Q: What is the target, and where is its site?

A: It is RPB4, a subunit of RNA polymerase II, from Ecdysozoa. The site spans its N-terminal loop and neighboring helices, where hydrophobic side chains lie among charged ones. All structures and binding effects here are computed estimates, untested by experiment.

Q: The target sequence is: MVLEFENAETLLISEVHMLLEHRKDQNESAEDEQEFSDVFMKTLTYTDRFRKFKNKETISAVRNLLMQTKKLHKFELAAIANLCPETTEEAKSLIPSLEGRFEDEELQAILDDIQTKRSIQY

The starting nanobody is: QVQLQESGGGLVQAGGSLRLSCAASGSDVILVNGGWYRQAPGKQRELVAAISFYDDTKYANSVKGRFTISRDNAANTVYLQMNSLKPEDTAVYYCNVNVFRDLRIEPGYWGQGTQVTVSS

Predicted complex (target, then binder):
Amino acid sequence: MVLEFENAETLLISEVHMLLEHRKDQNESAEDEQEFSDVFMKTLTYTDRFRKFKNKETISAVRNLLMQTKKLHKFELAAIANLCPETTEEAKSLIPSLEGRFEDEELQAILDDIQTKRSIQY
Amino acid sequence: QVQLQESGGGLVQAGGSLRLSCAASGSDVILVNGGWYRQAPGKQRELVAAISFYDDTKYANSVKGRFTISRDNAANTVYLQMNSLKPEDTAVYYCNVNVFRDLRIEPGYWGQGTQVTVSS
């Protein structure tokens, strides 16, 4: 039996940031506060700069939307969520493996739903 | 090193309840996905319940409505509340978790198992 959650092994930039923030919050609450490495702090800053989704609820909604599509490979799911292309032309240019596997209307609807989730997150 | 501490098993009469706990510890460890599996004598290990970092849950049909999986992210702990226990629930219960460490999700870690015995 393979856990459904094994399909989440590929992390989104937004998810890396969320996990690093959570680790930082745990450390501040611990009796024994630890210093974070330069790599940790630079990664936190980088992922903050490039994340497309800012809260757990939005990240979850986007991941669920993309997983429900069932036609996306794990790489394609992550690329769409990290890059957030606005049009099917842009998506297929960035992710050539999408070509021939989606109707343009179907793919565009997915991309539009992601943009809606981005615009209302907070 | 990631370490799992399982607790909460034991002997209980049919209709009773138990709560299993699985705490993950280690340097820079964040519990991402957690789940409980069980294996009765002579049977294959089967998924009982799973929970994601997003609190999405999944249950085996045989336990829906009786078992509840939950998590405490501050404590890196997954819980399984088992109510209305039946003799058929008798098995060794294993925690399985994925953790985030070193900027990646590591392969699942298994607990040592805890015996749950439900007498009639």
């Amino acid at each position: 039996m393979v856990l459904e959650f094994e399909n989440a092994e590929t992390l989104l930039i937004s998810e890396v940031h969320m996990l690093l923030e959570h680790r930082k919050d745990q450390n501040e609450s611990a009796e024994d506060e630890q210093e974070f490495s330069d790599v940790f702090m630079k990664t936190l800053t980088y992922t903050d700069r490039f994340r497309k989704f800012k809260n757990k609820e939005t990240i979850s909604a986007v991941r669920n939307l993309l997983m429900q599509t069932k036609k996306l490979h794990k790489f394609e799911l992550a690329a769409i969520a990290n890059l957030c292309p606005e049009t099917t032309e842009e998506a297929k240019s960035l992710i050539p493996s999408l070509e021939g596997r989606f109707e343009d209307e179907e793919l565009q609807a997915i991309l539009d739903d992601i943009q809606t989730k981005r615009s209302i997150q907070y | 090193q990631v370490q799992l501490q399982e607790s909460g098993g034991g002997l209980v009469q049919a209709g009773g309840s138990l709560r299993l706990s699985c705490a993950a510890s280690g340097s820079d460890v964040i519990l991402v996905n957690g789940g409980w599996y069980r294996q009765a004598p002579g049977k294959q290990r089967e998924l009982v319940a799973a929970i994601s970092f997003y609190d999405d849950t999944k249950y085996a049909n045989s336990v829906k409505g009786r078992f509840t999986i939950s998590r405490d992210n501050a404590a890196n702990t997954v819980y399984l509340q088992m109510n209305s226990l039946k003799p058929e629930d008798t098995a060794v219960y294993y925690c399985n978790v994925n953790v985030f460490r070193d900027l990646r999700i590591e392969p699942g870690y298994w607990g040592q198992g805890t015996q749950v015995t439900v007498s009639s």

How do they meet?

A: With each chain numbered sequentially, rather than by an antibody scheme, the binder's CDR1 lies against target His22 and Arg23. CDR2 reaches target Met18 and Lys56, while CDR3 covers Leu11, Leu19 and Leu20. This design is the first baseline.

Q: What does I51Q/Y54F/N96S do?

A: Predicted affinity increases, and this becomes the baseline. In CDR2, Phe54 gives up tyrosine's hydrogen bond to target Glu15 and its contacts with Lys56, Ile59 and Ser60, but gains Met1 and Leu19. Ser96 in CDR3 newly meets target Phe5, while Gln51 remains peripheral. Added hydrophobic contact may help, though no replacement is isolated.

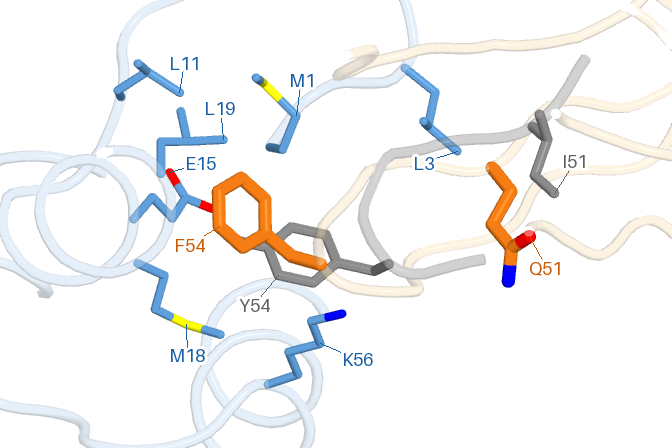
Y54F and I51Q near target Glu15, Met18 and Leu19, with old side chains gray, new ones orange and target residues blue. In every panel, a dashed line is a polar contact in that particular model; a bond that most other predictions lack is treated as absent in the text.

Q: And S52V/S96H/I105Y?

A: It is predicted to destabilize the complex greatly. Val52 trades target Met1 for Phe5, His96 adds Glu6, and Tyr105 adds Ala8. These bulkier residues may crowd the target's loop: the binder shifts, and its Asn33 loses a hydrogen bond to the target's Glu4 backbone.

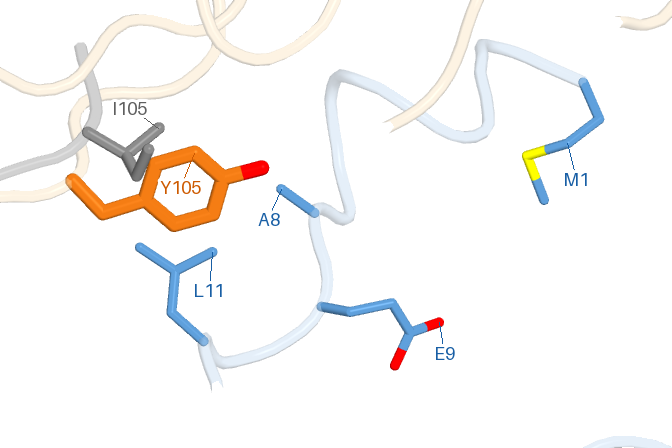
I105Y beside target Ala8, Glu9 and Leu11.

Q: How does V29Y/I30V fare in CDR1?

A: It is computed to be favorable and becomes the baseline. Tyr29 keeps the backbone hydrogen bond to target Gln26, and the smaller Val30 still touches Leu19, His22 and Arg23. Elsewhere, binder Leu103 gains target Leu20 and Thr43, while binder Asp28 loses its salt bridge. The edited residues' own contacts do not explain the gain.

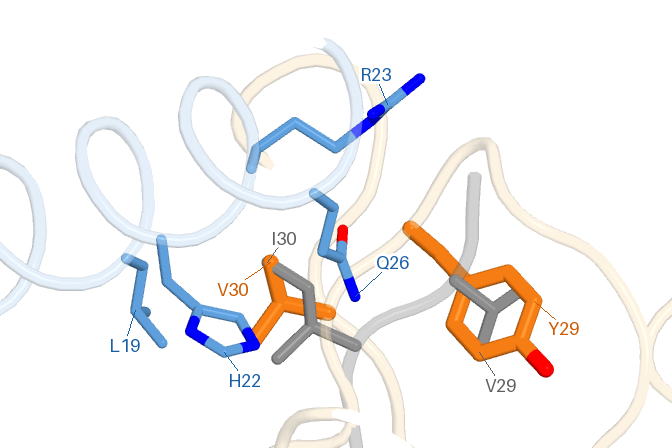
I30V and V29Y near target Leu19, His22, Arg23 and Gln26.

Q: What about V30I/G35H/K58G?

A: Predicted affinity decreases. Ile30 exchanges target Leu19 for Gln26, His35 forms a hydrogen bond with target Glu6, and position 58 remains marginal. The binder moves and its Val32 also leaves Leu19, so lost packing may outweigh the new bond.

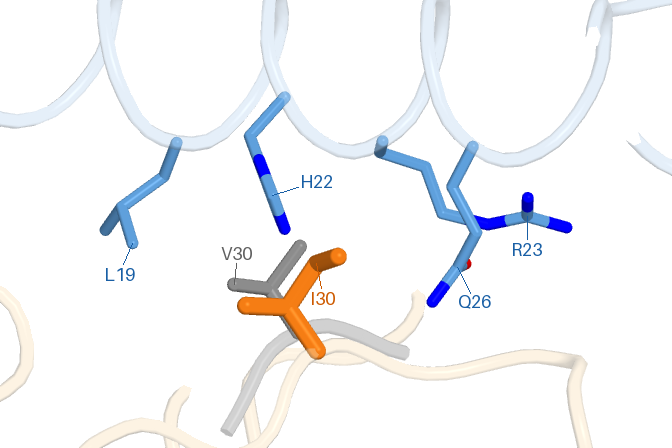
V30I beside target Leu19, His22, Arg23 and Gln26.

Q: What happens with G34I/F54A?

A: It is predicted to be severely damaging. Phe54 rests against target Glu15, Met18, Leu19 and Ile59, whereas alanine merely grazes Lys56 and Ser60. Ile34 finds no lasting partner. Removing the ring probably leaves hydrophobic surface uncovered, although replacing glycine could also strain the binder.

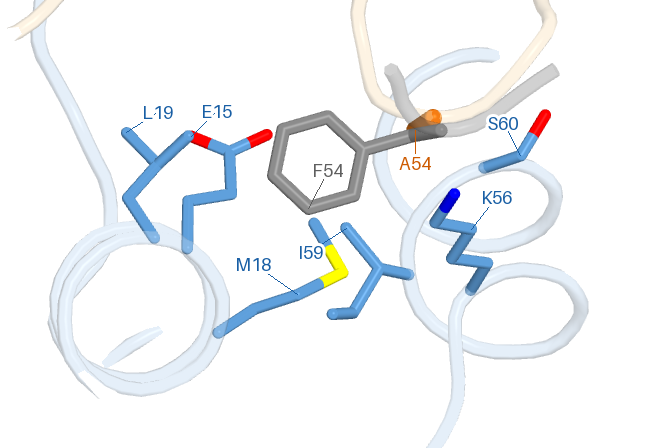
F54A among target Glu15, Met18, Leu19 and Ile59.

Q: And N33Y/F53Y/F54Y?

A: It is predicted to be advantageous and becomes the baseline. Tyr33 replaces asparagine's hydrogen bonds with packing along target Leu3, Phe5 and Glu6. Tyr53 keeps phenylalanine's contacts, adds target Phe5 and donates or accepts a hydrogen bond at His22. Tyr54 regains the bond to target Glu15 and spans Phe5, Met18 and Ile59. Tyrosine plausibly suits these hydrophobic patches with polar edges. The shifted pose also brings like charges together: binder Asp56 near target Glu4, and binder Arg71 near target Lys56.

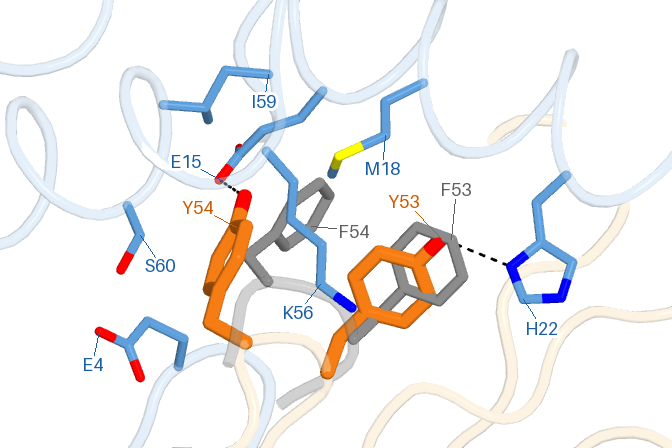
F54Y and F53Y with target Glu15, Met18, His22 and Lys56.

Q: What does Y54Q/F100Y/L103I do?

A: It is computed to be highly unfavorable. No reliable binding arrangement emerges, so new contacts are unknown. The variant removes the ring at 54 and alters both CDR3 residues that cover target Leu20; any of these could matter.

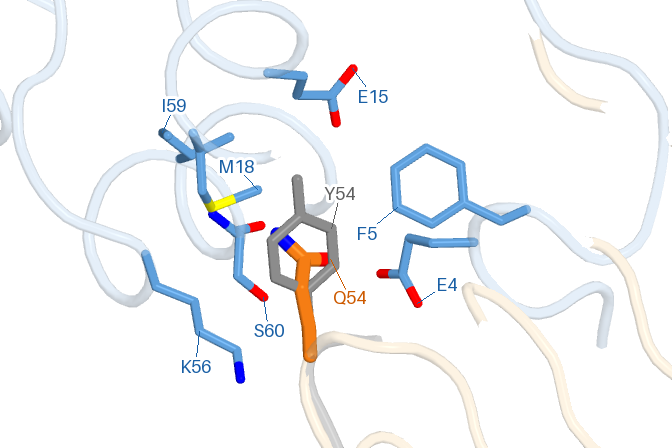
Y54Q near target Phe5, Glu15 and Met18, with the variant laid onto the earlier pose.

Q: How about Y33L/F100D/I105M?

A: Predicted affinity decreases sharply, and the binder's placement is uncertain. In the baseline, Tyr33 and Ile105 both touch target Phe5, while Phe100 covers Leu11, Leu19 and Leu20. A charged aspartate seems poorly suited to those leucines, but its share is unclear.

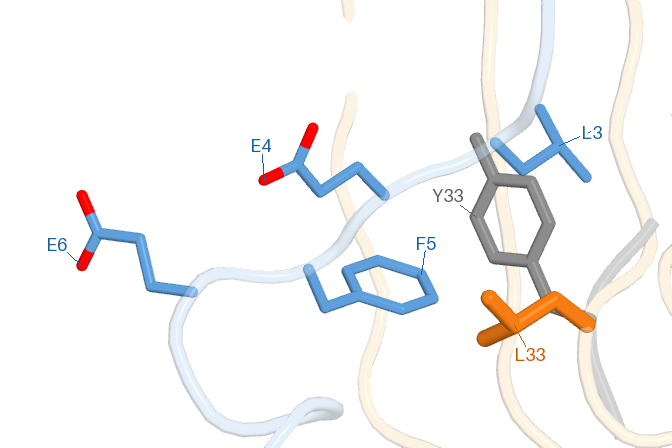
Y33L beside target Leu3, Phe5 and Glu6.

Q: What follows from D56T/N98S?

A: It is predicted to destabilize the complex. Thr56 removes the like-charge pairing with target Glu4, but Ser98 loses asparagine's hydrogen bonds to the target backbone at Phe5 and Glu6. Serine may be too short to anchor there. As the pose changes, Tyr54 bonds to the backbone of target Glu15 instead of its side chain.

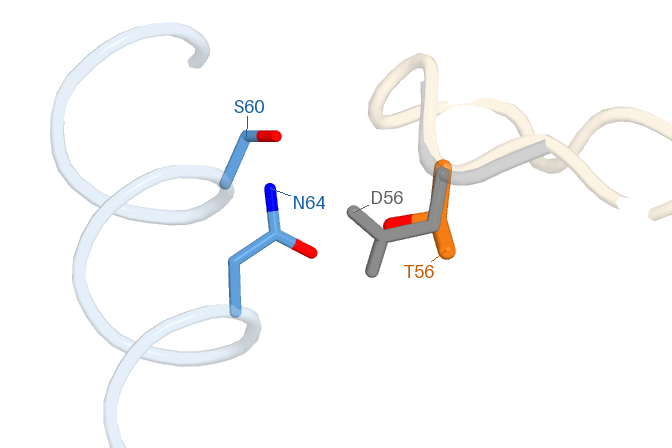
D56T near target Ser60 and Asn64, with the old binder laid onto the new pose.

Q: And Y29L/Y54E/D56N?

A: It is predicted to be very damaging. Leu29 is as peripheral as the tyrosine, and Asn56 makes no consistent contact. Of Tyr54's broad footprint, Glu54 retains only target Lys56. Lost aromatic packing is the likely cost, perhaps compounded by negative charge near target Glu15.

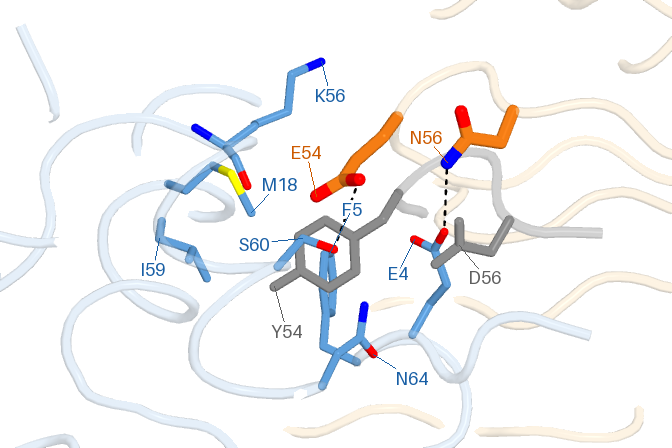
Y54E and D56N near target Phe5, Met18, Lys56 and Ile59.

Q: How does Y29F/V30E/I105L compare?

A: Predicted affinity decreases greatly. Phe29 loses tyrosine's faint contacts. Glu30 trades target Arg23 for Leu19 and hydrogen-bonds to His22, while Leu105 trades target Phe5 for Glu9. The binder shifts, drawing its Tyr53 off target Met18. A carboxylate against leucine may be costly.

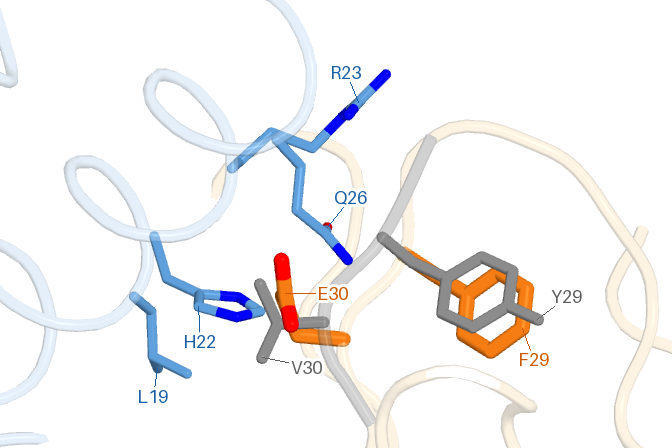
V30E and Y29F near target Leu19, His22 and Arg23.

Q: What about V30Q/Y33W/F100W?

A: It is computed to be strongly unfavorable, with no dependable pose to inspect. All three residues grow, where the originals fit against target His22, Phe5 and Leu19 respectively. Crowding is possible, but no contacts confirm it.

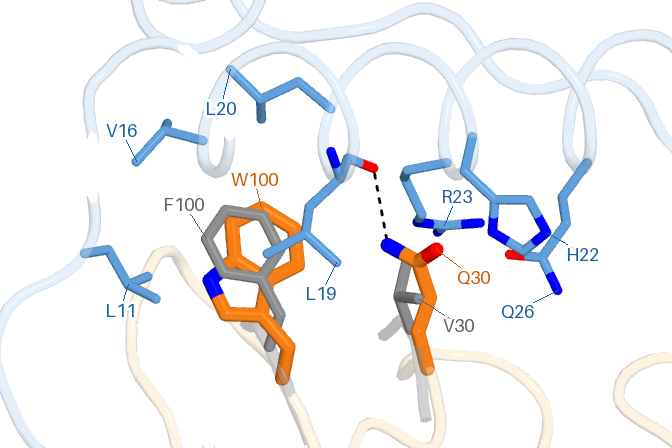
V30Q and F100W near target Leu11, Leu19, Leu20 and His22.

Q: What does S27N/Y29E/D56Y do?

A: It is predicted to destabilize the complex substantially. Asn27 loses serine's backbone hydrogen bond to target Arg23, Glu29 gains one to Gln26, and Tyr56 only brushes target Asn64 and Met67. The binder repositions, and its Tyr54 swaps the side-chain bond with target Glu15 for a backbone one. These contacts explain little of so large a decline.

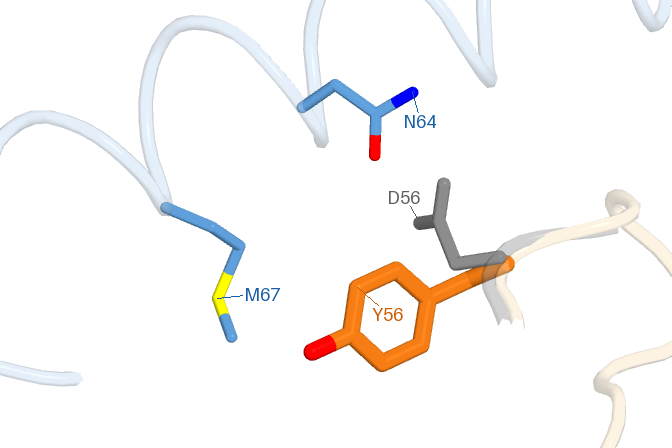
D56Y near target Asn64 and Met67, with the old binder laid onto the new pose.

Q: And Y53F/Y54T?

A: Predicted affinity decreases steeply. Phe53 retains only target Met18 and Leu19, losing the hydrogen bonds to His22 and Lys56. Thr54 touches just target Lys56 and Ile59. Since Phe53 appears in earlier baselines, losing the ring at 54 is the likelier main cause.

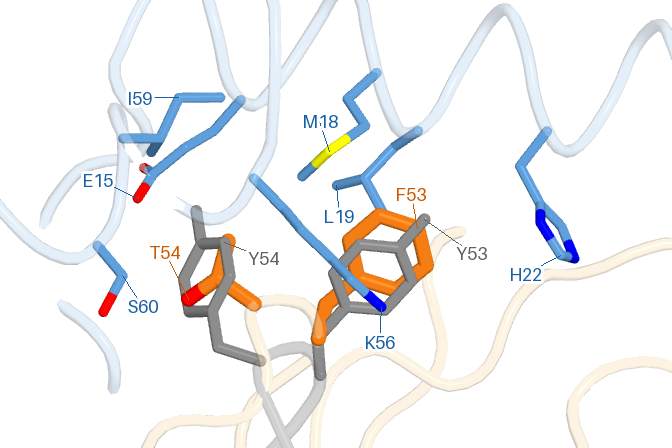
Y54T and Y53F among target Glu15, Met18, His22 and Lys56.

Q: How does V30I/V32L/Y53I fare?

A: It is predicted to be highly damaging. Ile30 keeps valine's partners, but Leu32 loses target Phe5. Ile53 preserves only the backbone hydrogen bond to target Lys56, giving up the ring's packing and the His22 bond. This suggests that hydrophobicity alone cannot replace the ring's shape.

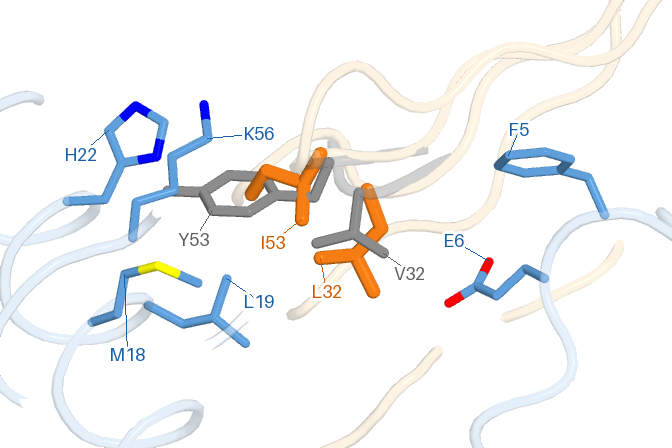
Y53I and V32L near target Phe5, Met18, Leu19 and His22.

Q: Which design is best overall?

A: The baseline established by N33Y/F53Y/F54Y. Relative to the start it carries V29Y/I30V/N33Y/I51Q/F53Y/N96S, with position 54 back to tyrosine. Its predicted affinity is much higher, and its interface is modeled with confidence.

Its sequence is: QVQLQESGGGLVQAGGSLRLSCAASGSDYVLVYGGWYRQAPGKQRELVAAQSYYDDTKYANSVKGRFTISRDNAANTVYLQMNSLKPEDTAVYYCSVNVFRDLRIEPGYWGQGTQVTVSS

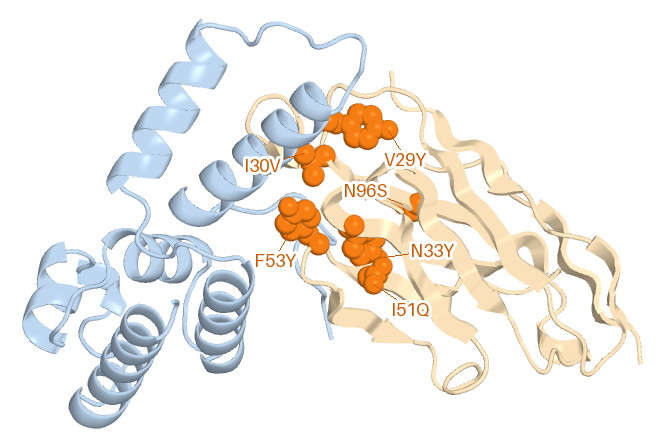
The whole final complex, with the target pale blue, the binder pale orange and side chains that differ from the start as orange spheres.

Q: What does this target want from a binder?

A: The predictions favor aromatic rings at binder positions 53 and 54, covering target Met18 and its neighbors. In the best design both are tyrosines, bonding to target His22 and Glu15. Along the target's N-terminal loop, the predictions favor Tyr33 for packing and Asn98 for backbone hydrogen bonds. They also favor compact valines at 30 and 32, and hydrophobic Phe100, Leu103 and Ile105 over the target's leucines.

They disfavor nonaromatic residues at 53 or 54, larger or charged ones at 30, and aspartate or extra bulk at 100. Variants that remove the charge at binder position 56 bring no predicted gain. Because every variant combines replacements, these preferences remain inferences.